# Side-chain substitutions in an antibody Fv against NsrR

The target is the HTH-type transcriptional repressor NsrR from Wohlfahrtiimonas.

Target sequence (residues named without a prefix): MQLTQQTDYAFKTMIYVASYPDRLVNISEIANYYTISRSHLTKVIAKLNKQGYLTSIRGNQGGLKLGQNPLNINLGQLVRDFEDFPLIECFSSTNQCQVTPQCRIKRIMQDALKSFLQVLDGYCLADIISNPALIGLVRGE

Starting Fv (heavy chain H:, light chain L:, each numbered sequentially): VH: QVQLQESGPGLVKPSQTLSLTCSFSGFSFSVSHQGFGWIRQPSGKGLEWLAYIDDDGSTSYNPSLKSRLTISKDTSKNQVSLKITSVTAADTAVYFCARGPGDLLAYWGQGTLVTVSS VL: DIQMTQSTSSLSASVGDRVTITCRASQRIDYYLAWYQQKPGKAVKLLIYYAAYLASGVPSRFSGSGSGTDYTLTISSLQQEDFATYFCQQYYSPPFTFGQGTKLEIK

Predicted starting complex, target first:
Amino acid sequence: MQLTQQTDYAFKTMIYVASYPDRLVNISEIANYYTISRSHLTKVIAKLNKQGYLTSIRGNQGGLKLGQNPLNINLGQLVRDFEDFPLIECFSSTNQCQVTPQCRIKRIMQDALKSFLQVLDGYCLADIISNPALIGLVRGE
Amino acid sequence: QVQLQESGPGLVKPSQTLSLTCSFSGFSFSVSHQGFGWIRQPSGKGLEWLAYIDDDGSTSYNPSLKSRLTISKDTSKNQVSLKITSVTAADTAVYFCARGPGDLLAYWGQGTLVTVSS
Amino acid sequence: DIQMTQSTSSLSASVGDRVTITCRASQRIDYYLAWYQQKPGKAVKLLIYYAAYLASGVPSRFSGSGSGTDYTLTISSLQQEDFATYFCQQYYSPPFTFGQGTKLEIK
Repeated sequence: MQLTQQTDYAFKTMIYVASYPDRLVNISEIANYYTISRSHLTKVIAKLNKQGYLTSIRGNQGGLKLGQNPLNINLGQLVRDFEDFPLIECFSSTNQCQVTPQCRIKRIMQDALKSFLQVLDGYCLADIISNPALIGLVRGE
Repeated sequence: QVQLQESGPGLVKPSQTLSLTCSFSGFSFSVSHQGFGWIRQPSGKGLEWLAYIDDDGSTSYNPSLKSRLTISKDTSKNQVSLKITSVTAADTAVYFCARGPGDLLAYWGQGTLVTVSS
Repeated sequence: DIQMTQSTSSLSASVGDRVTITCRASQRIDYYLAWYQQKPGKAVKLLIYYAAYLASGVPSRFSGSGSGTDYTLTISSLQQEDFATYFCQQYYSPPFTFGQGTKLEIK
């Protein structure tokens, strides 16, 4: 199972913005830090804004800040907001499996996905930024 | 949401082992993916960090008491425990358990007083 | 071990005052500083984490700032319920030490 590039960029954006609690962050510094396309990052940030994870301040002195408290940003929910999980689609309505509607493989894969999301549901963005060993390396300070 | 409650003996004699338990209530809560700490406060004094157990089970101890401390999790009972061996009057304090994301202690119990006296 | 110093052990103030409490670390802790409030008979309450994030349910009159080794807690307009003891704590490197506390008393 592999998460999409949009989800990866969403995590990176949220971690970077959360690491600077005392200032606004501009898109260019995120794009430069992670070496990613500004145009793709703009699309991810628009979605994060729409879902309330970020707040954008417009203008010359503008930038990004978190729209929610890091304690309240659930990682499982963030992933659900960005992922369809096409893994289930292996036996999808567009290419129905001929075995049975009650195929054990489909049920097993659904259970695996549930378990994956349940693990993520146990963590919030504050878990990431409250681990100095990891976030110190990300910030490069 | 999640409530923490310390439980301890109240009174312990010198040289004995002090055992403390932190119990958790609140549906969907599991200790298996959470970090936990123990803190104490002698009467009229400041807070002293004692021990921490993180979400992968790794432990850290206050070096000044390290040889006397043991922190553990019991996921089947949804509990965290602290033991302090060879107690003296200096171990008389209110003991708190706390938890939170990463190394942050965001949510604290009410504390339980332990008195070490003969 | 990182030593945390709150230079003022007791502070007197009146309702409506702006209050600032300082905390200094013996080495850089890079925003890994929390502020706590303790009242007699109450659970310890997290106010501020990562130097500047307000914890859930904490009134906006509380704010935190600082970087490196020097950090402050500010109460912009003191309320009756704010008379308490305030502790800083670093959570950069174990042992996760506390400052000695600053007791905020009514004048």

All structures and binding effects described here are predicted by computation, not measured in a laboratory.

## 1. H:Pro101Tyr/L:Tyr50Asp

H:Pro101, in CDR-H3, rests against Leu71, Cys124, Ala126 and Asp127. L:Tyr50, in CDR-L2, hydrogen-bonds to the Ser19 backbone and contacts Pro21 and Ile129.

When introduced into the starting binder, these substitutions are predicted to impair binding severely. The mutant cannot be placed reliably on the target, so its contacts are unknown. Crowding at H:101 or loss of the aromatic ring at L:50 could be responsible.

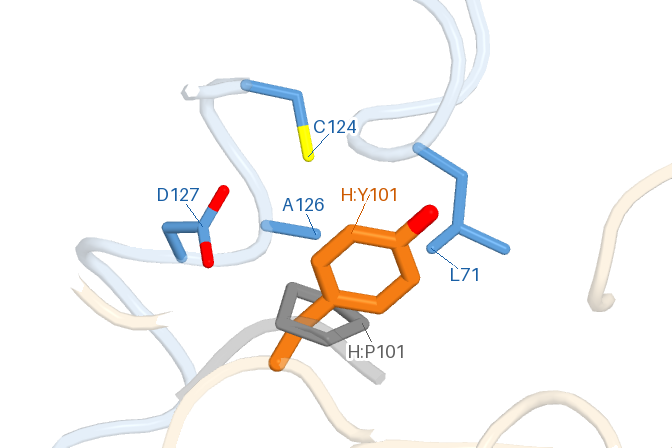
H:Pro101Tyr overlaid on the starting pose, with the old side chain gray, the new one orange, and target residues Leu71, Cys124, Ala126 and Asp127 blue. The close-ups each come from a single predicted structure, whose polar contacts are dashed; the discussion ignores those that don't recur across predictions.

## 2. L:Tyr31Arg

L:Tyr31, in CDR-L1, hydrogen-bonds to Asp22 and leans on Arg139.

Judged against the running best, still the starting design, the mutant's predicted hold is neither firmer nor looser. Arginine forms a salt bridge with Glu141, but gives up Asp22 and approaches the similarly charged Arg139. These effects may cancel, and tyrosine stays.

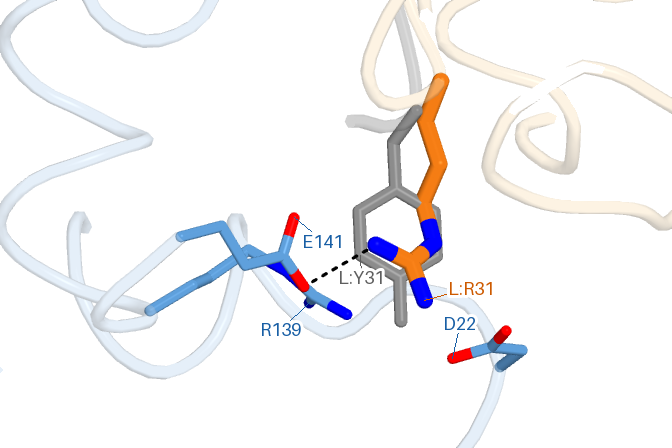
L:Tyr31Arg with target residues Asp22, Arg139 and Glu141.

## 3. H:Pro101Asn/L:Tyr50Asp

Asparagine replaces the proline lying against Leu71, Cys124, Ala126 and Asp127, while aspartate again replaces the tyrosine at Ser19 and Pro21.

With this pair, the modelled binder appears to bind far less tightly, and no dependable pose emerges. Asparagine fares like the much larger tyrosine, which casts suspicion on the shared L:Tyr50Asp, although both mutants also lose the proline.

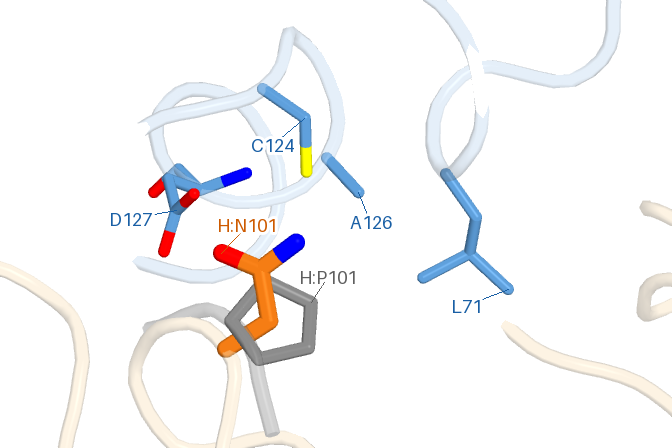
H:Pro101Asn overlaid on the starting pose, beside target residues Leu71, Cys124, Ala126 and Asp127.

## 4. H:Asp103Tyr

H:Asp103, in CDR-H3, only grazes Ser130 and Pro132.

In this binder, the substitution is predicted to improve binding, and the mutant becomes the running best. Tyrosine lies against Pro132, and its backbone hydrogen-bonds to that of Ser130. An aromatic ring probably suits the nonpolar face of proline better than a carboxylate does.

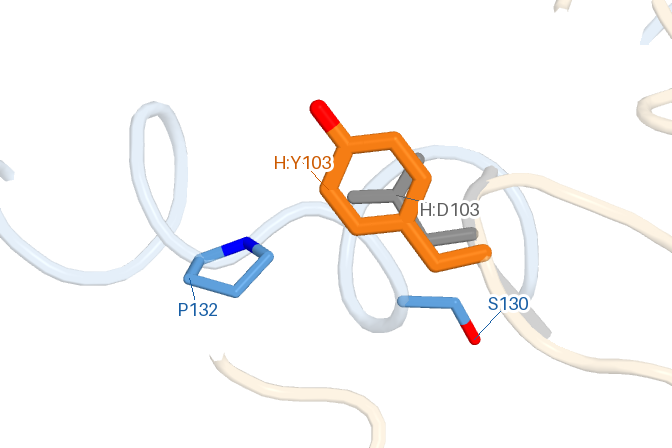
H:Asp103Tyr with target residues Ser130 and Pro132.

## 5. L:Tyr53Phe

L:Tyr53, in CDR-L2, sits among Ala18, Pro21, Leu66, Pro70 and Ile129 and hydrogen-bonds to the Ala18 backbone.

Against the running best, the mutant's computed hold is looser. Phenylalanine keeps the same packing partners but lacks the hydrogen bond. Because only the hydroxyl is removed, that bond very likely matters.

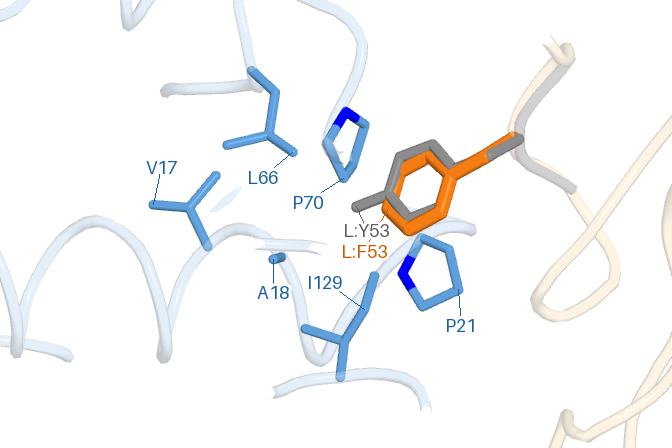
L:Tyr53Phe among target residues Ala18, Pro21, Leu66, Pro70 and Ile129.

## 6. H:Gly102Val/L:Ala52Ile/L:Tyr53Val

The backbone of H:Gly102, in CDR-H3, hydrogen-bonds to Asp127. In CDR-L2, L:Ala52 touches Pro21, and L:Tyr53 covers the nonpolar patch around Ala18.

With these substitutions, the binder is expected to bind much less tightly. H:Val102 loses the Asp127 bond, L:Val53 retains only Pro21, and L:Ile52 extends to Asp22. Valine seems too short at L:53 and may distort the loop at H:102, but the effects cannot be separated.

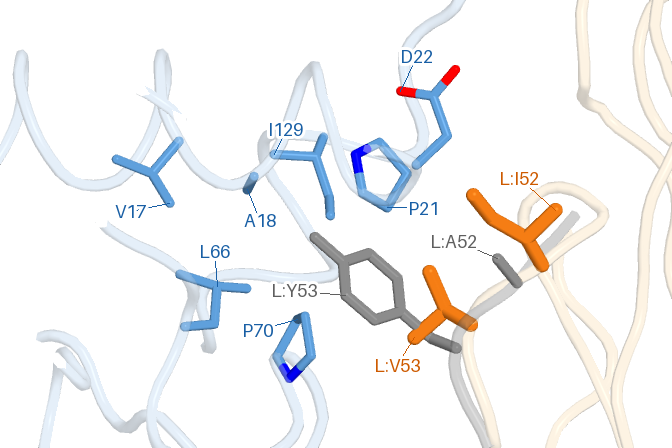
L:Tyr53Val and L:Ala52Ile with target residues Ala18, Pro21, Asp22, Leu66 and Pro70.

## 7. H:Gln34His/L:Tyr32Phe

H:Gln34, in CDR-H1, has no lasting target contact. L:Tyr32, in CDR-L1, lies along Ser130, Asn131, Pro132 and Ile135 and hydrogen-bonds to the backbones of Ile129 and Asn131.

Introduced together, the substitutions improve predicted binding, and both are carried forward. L:Phe32 preserves the packing without the hydrogen bonds, while H:His34 brushes Asp127. The hydroxyl seems dispensable here, perhaps because its bonds barely repay the cost of shedding water. Either substitution could supply the gain.

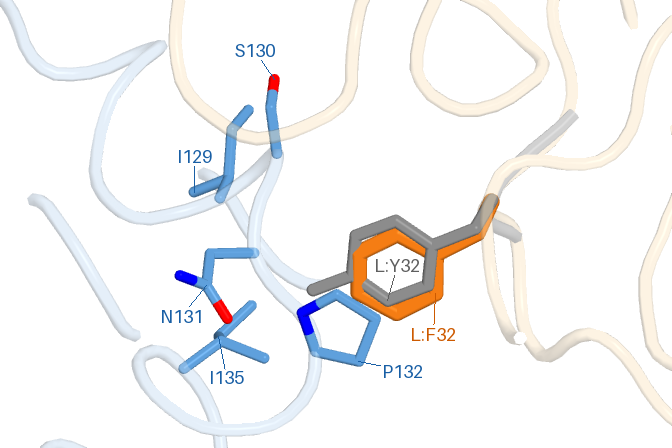
L:Tyr32Phe beside target residues Ile129 to Pro132 and Ile135.

## 8. L:Tyr50Trp/L:Ala52Phe

Both original residues touch Pro21, and L:Tyr50 also contacts Ile129 and bonds to the Ser19 backbone.

Compared with the running best, this mutant has a looser predicted hold. Tryptophan keeps the Ser19 bond and adds Ile135, and phenylalanine reaches Asp22. Nearby L:Tyr31, however, leaves Pro21 and Asp22 for Glu141. The larger rings may crowd this region despite their added contacts.

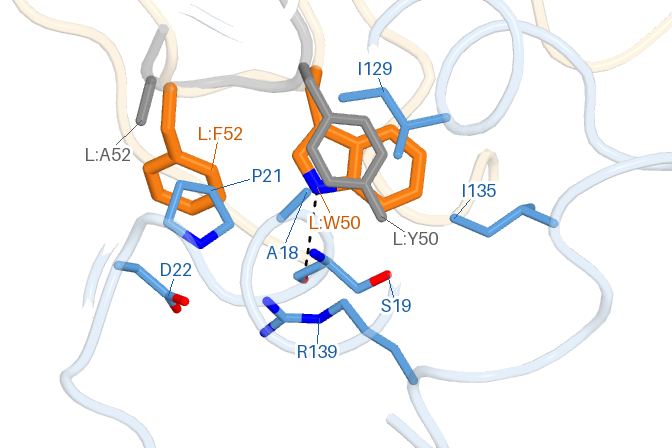
L:Tyr50Trp and L:Ala52Phe with target residues Ser19, Pro21, Asp22, Ile129 and Ile135.

## 9. H:Phe29Ser/L:Tyr31His

H:Phe29, in CDR-H1, just reaches Gln118. L:Tyr31 contacts Pro21 and hydrogen-bonds to Asp22.

With this pair, the modelled binder appears to bind about as tightly, and neither is kept. Serine makes no persistent contact, histidine only skims Asp22 and Arg139, and H:His33 loses its packing against Gly122 and Tyr123. The lost contacts presumably contribute little.

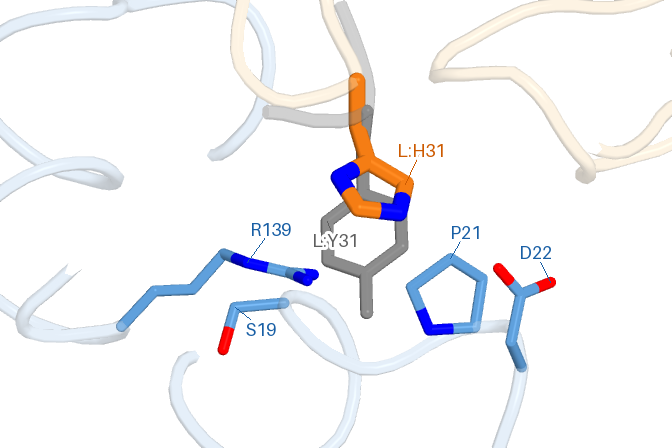
L:Tyr31His with target residues Ser19, Pro21, Asp22 and Arg139.

## 10. L:Leu54Lys

L:Leu54, in CDR-L2, hydrogen-bonds to Asn69 through its backbone.

Placed in this binder, lysine has essentially no predicted effect on binding and is not adopted. The bond persists, probably because a main-chain interaction asks little of the side chain.

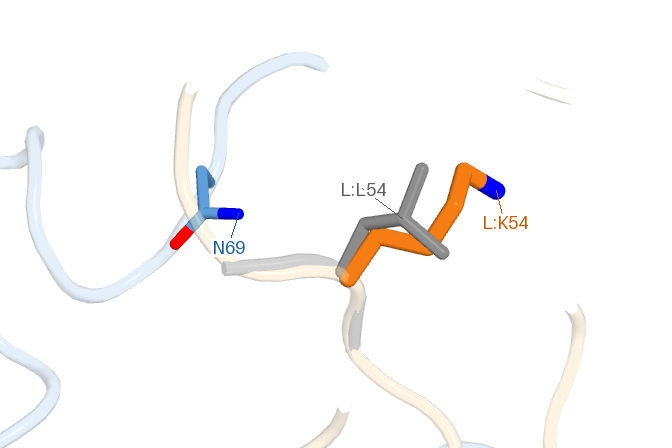
L:Leu54Lys beside target residue Asn69.

## 11. H:Ser28Pro

H:Ser28, in CDR-H1, makes no sustained contact with the target.

Judged against the running best, the computed hold is about the same, so the running best stands. Proline also stays clear of the target, and the loop apparently tolerates its restricted backbone.

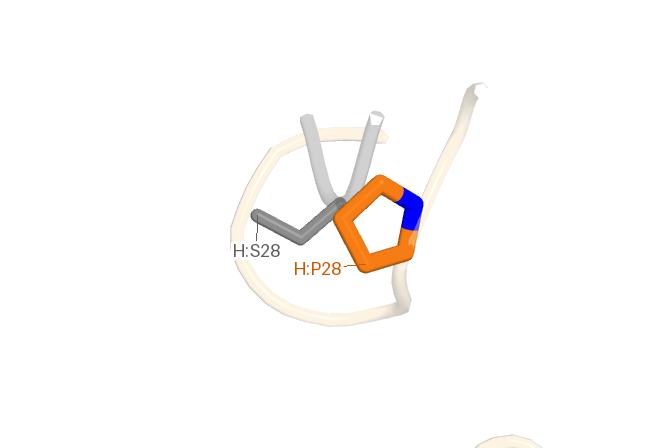
H:Ser28Pro, with no target residue near enough to draw.

## 12. L:Ala55Val

L:Ala55, in CDR-L2, lightly touches Asn69 and Leu71.

With valine here, the binder is predicted to bind about as tightly, and alanine stays. The contacts remain marginal, suggesting that the extra methyl groups find little surface to bury.

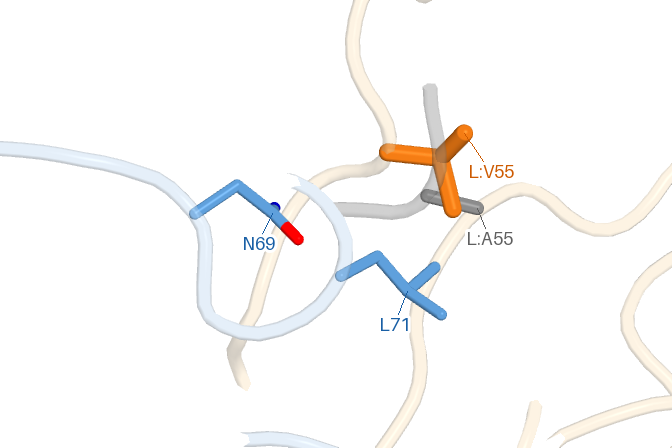
L:Ala55Val with target residues Asn69 and Leu71.

## 13. H:Ser28Pro/H:Gly35Asp/L:Ala52Leu

Neither CDR-H1 residue, H:Ser28 or H:Gly35, consistently meets the target. L:Ala52 touches Pro21.

When introduced together, the three substitutions improve predicted binding and give the new running best. Leucine spans Pro21 and Asp22, while H:Asp35 lies near the like-charged Asp127. Elsewhere, H:His33 trades Gly122 for Val119, H:Asp55 gains packing against Tyr123, H:Tyr103 loses its Ser130 bond, and L:Tyr31 leaves Pro21.

The added packing may outweigh the losses and the repulsion. H:Ser28Pro alone is neutral, which points toward the other two substitutions without distinguishing them.

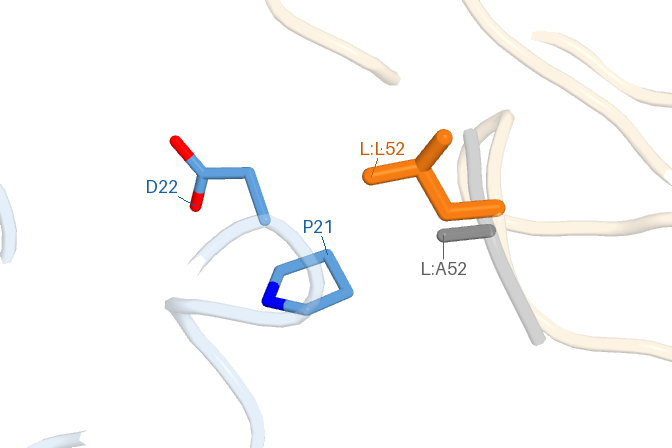
L:Ala52Leu with target residues Pro21 and Asp22.

## 14. H:His33Tyr/L:Asp30Tyr/L:Leu54Lys

H:His33, in CDR-H1, contacts Val119 and Tyr123, bonding to the latter through its backbone. L:Asp30, in CDR-L1, lies near the like-charged Glu141, and the L:Leu54 backbone bonds to Asn69.

Relative to the running best, the mutant's modelled hold is looser. L:Tyr30 rests on Glu141 and L:Lys54 keeps its bond, but H:Tyr33, though still packed, loses the Tyr123 bond. That loss is a plausible cause. L:Leu54Lys is neutral in mutant 10, whereas a cost from L:Asp30Tyr cannot be excluded.

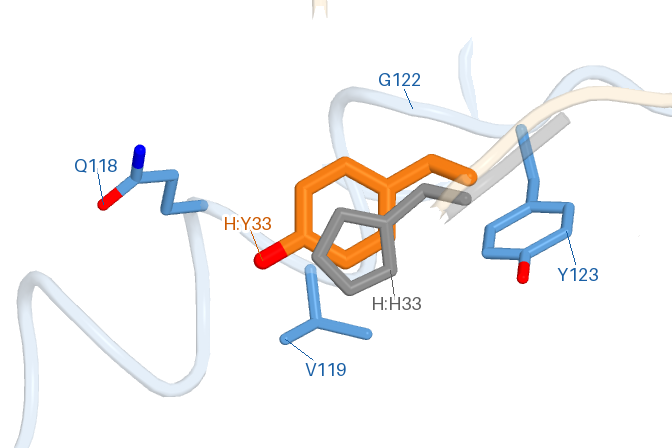
H:His33Tyr with target residues Gln118, Val119, Gly122 and Tyr123.

## 15. L:Tyr31Met

In the running best, L:Tyr31 hydrogen-bonds to Asp22 and lies against Arg139.

With methionine, the binder is expected to bind about as tightly, and tyrosine is retained. Methionine only grazes Pro21 and Arg139, and H:His33 loses its packing with Tyr123. As with arginine and histidine here, the Asp22 bond seems to be worth little.

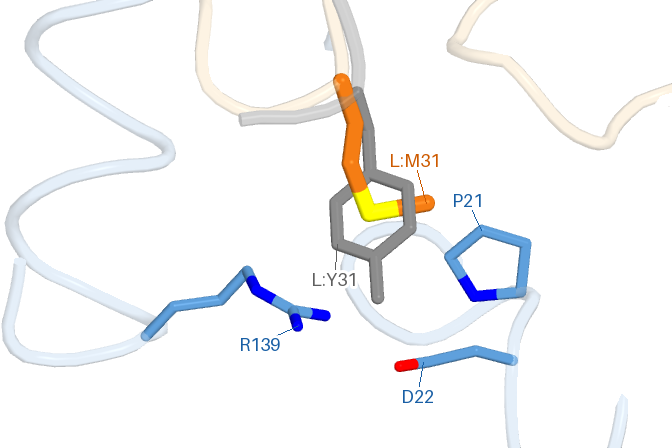
L:Tyr31Met with target residues Pro21, Asp22 and Arg139.

## 16. H:Tyr107Asp/L:Tyr50His/L:Leu52Val

H:Tyr107, in CDR-H3, brushes Leu71. L:Tyr50 bonds to the Ser19 backbone and contacts Pro21 and Ile135, while L:Leu52 covers Pro21 and Asp22.

In this binder, the combination greatly impairs predicted binding. L:His50 and L:Val52 keep only Pro21, and H:Asp107 has no stable contact. The bond from H:Gly102 to Asp127 and the packing of L:Tyr53 against Ala18 also disappear. Shorter CDR-L2 side chains may unsettle the wider interface, though the new charge in CDR-H3 could contribute.

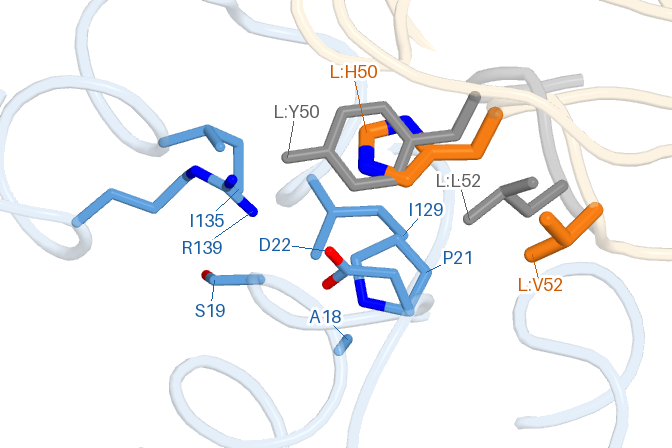
L:Tyr50His and L:Leu52Val with target residues Ala18, Ser19, Pro21, Asp22 and Ile135.

## 17. H:Asp55Ser/L:Tyr31Gly/L:Phe32His

H:Asp55, in CDR-H2, hydrogen-bonds to Tyr123, and L:Tyr31 to Asp22. L:Phe32 lies along Ser130, Asn131, Pro132 and Ile135.

Judged against the running best, the mutant's predicted hold is looser. Serine and glycine make no lasting contacts, and histidine retains just Pro132 and Ile135. Since L:31 tolerates other replacements, the losses at H:55 and L:32 are likelier causes, although glycine might also loosen CDR-L1.

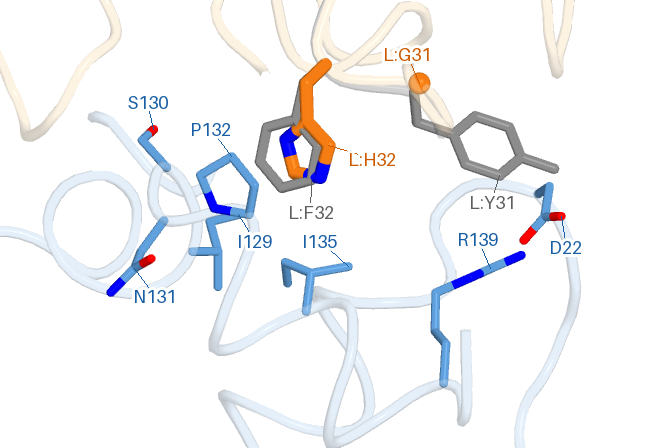
L:Phe32His and L:Tyr31Gly with target residues Asp22, Ser130, Asn131, Pro132, Ile135 and Arg139.

## What the target wants from a binder

The best design overall is mutant 13, which carries H:Ser28Pro/H:Gln34His/H:Gly35Asp/H:Asp103Tyr/L:Tyr32Phe/L:Ala52Leu. It is predicted to bind far better than the starting Fv, and its interface is modelled with confidence.

Its sequence: VH: QVQLQESGPGLVKPSQTLSLTCSFSGFPFSVSHHDFGWIRQPSGKGLEWLAYIDDDGSTSYNPSLKSRLTISKDTSKNQVSLKITSVTAADTAVYFCARGPGYLLAYWGQGTLVTVSS VL: DIQMTQSTSSLSASVGDRVTITCRASQRIDYFLAWYQQKPGKAVKLLIYYALYLASGVPSRFSGSGSGTDYTLTISSLQQEDFATYFCQQYYSPPFTFGQGTKLEIK

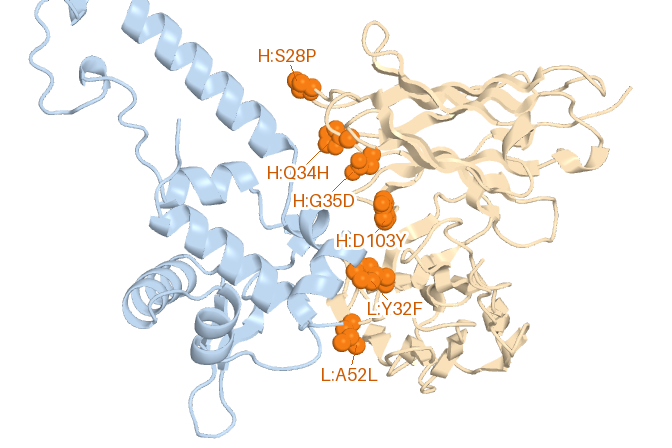
The whole final complex, with the target pale blue, the binder pale orange, and side chains that differ from the start as orange spheres.

The predictions favor aromatic rings against the target's prolines and their nonpolar neighbors. Around Pro21, they favor tyrosines at L:50 and L:53, which also bond to the backbones of Ser19 and Ala18; the value of the hydroxyl is isolated only at L:53. Around Pro132, they favor tyrosine over aspartate at H:103 and accept phenylalanine at L:32. Leucine at L:52 belongs to a favored combination, while isoleucine, phenylalanine and valine appear only in disfavored ones.

The favored design also keeps compact H:Pro101 and H:Gly102 beside Asp127, and the hydrogen bonds from H:His33 and H:Asp55 to Tyr123, although this evidence comes from combined substitutions. L:Tyr49, L:Tyr91 and L:Tyr92 contact the target but are untested. H:28, L:31, L:54 and L:55 appear to leave room for variation.

The predictions argue against shrinking or charging the CDR-L2 tyrosines at L:50 and L:53, enlarging L:50 and L:52 together, and replacing the proline and glycine of CDR-H3 that meet Asp127.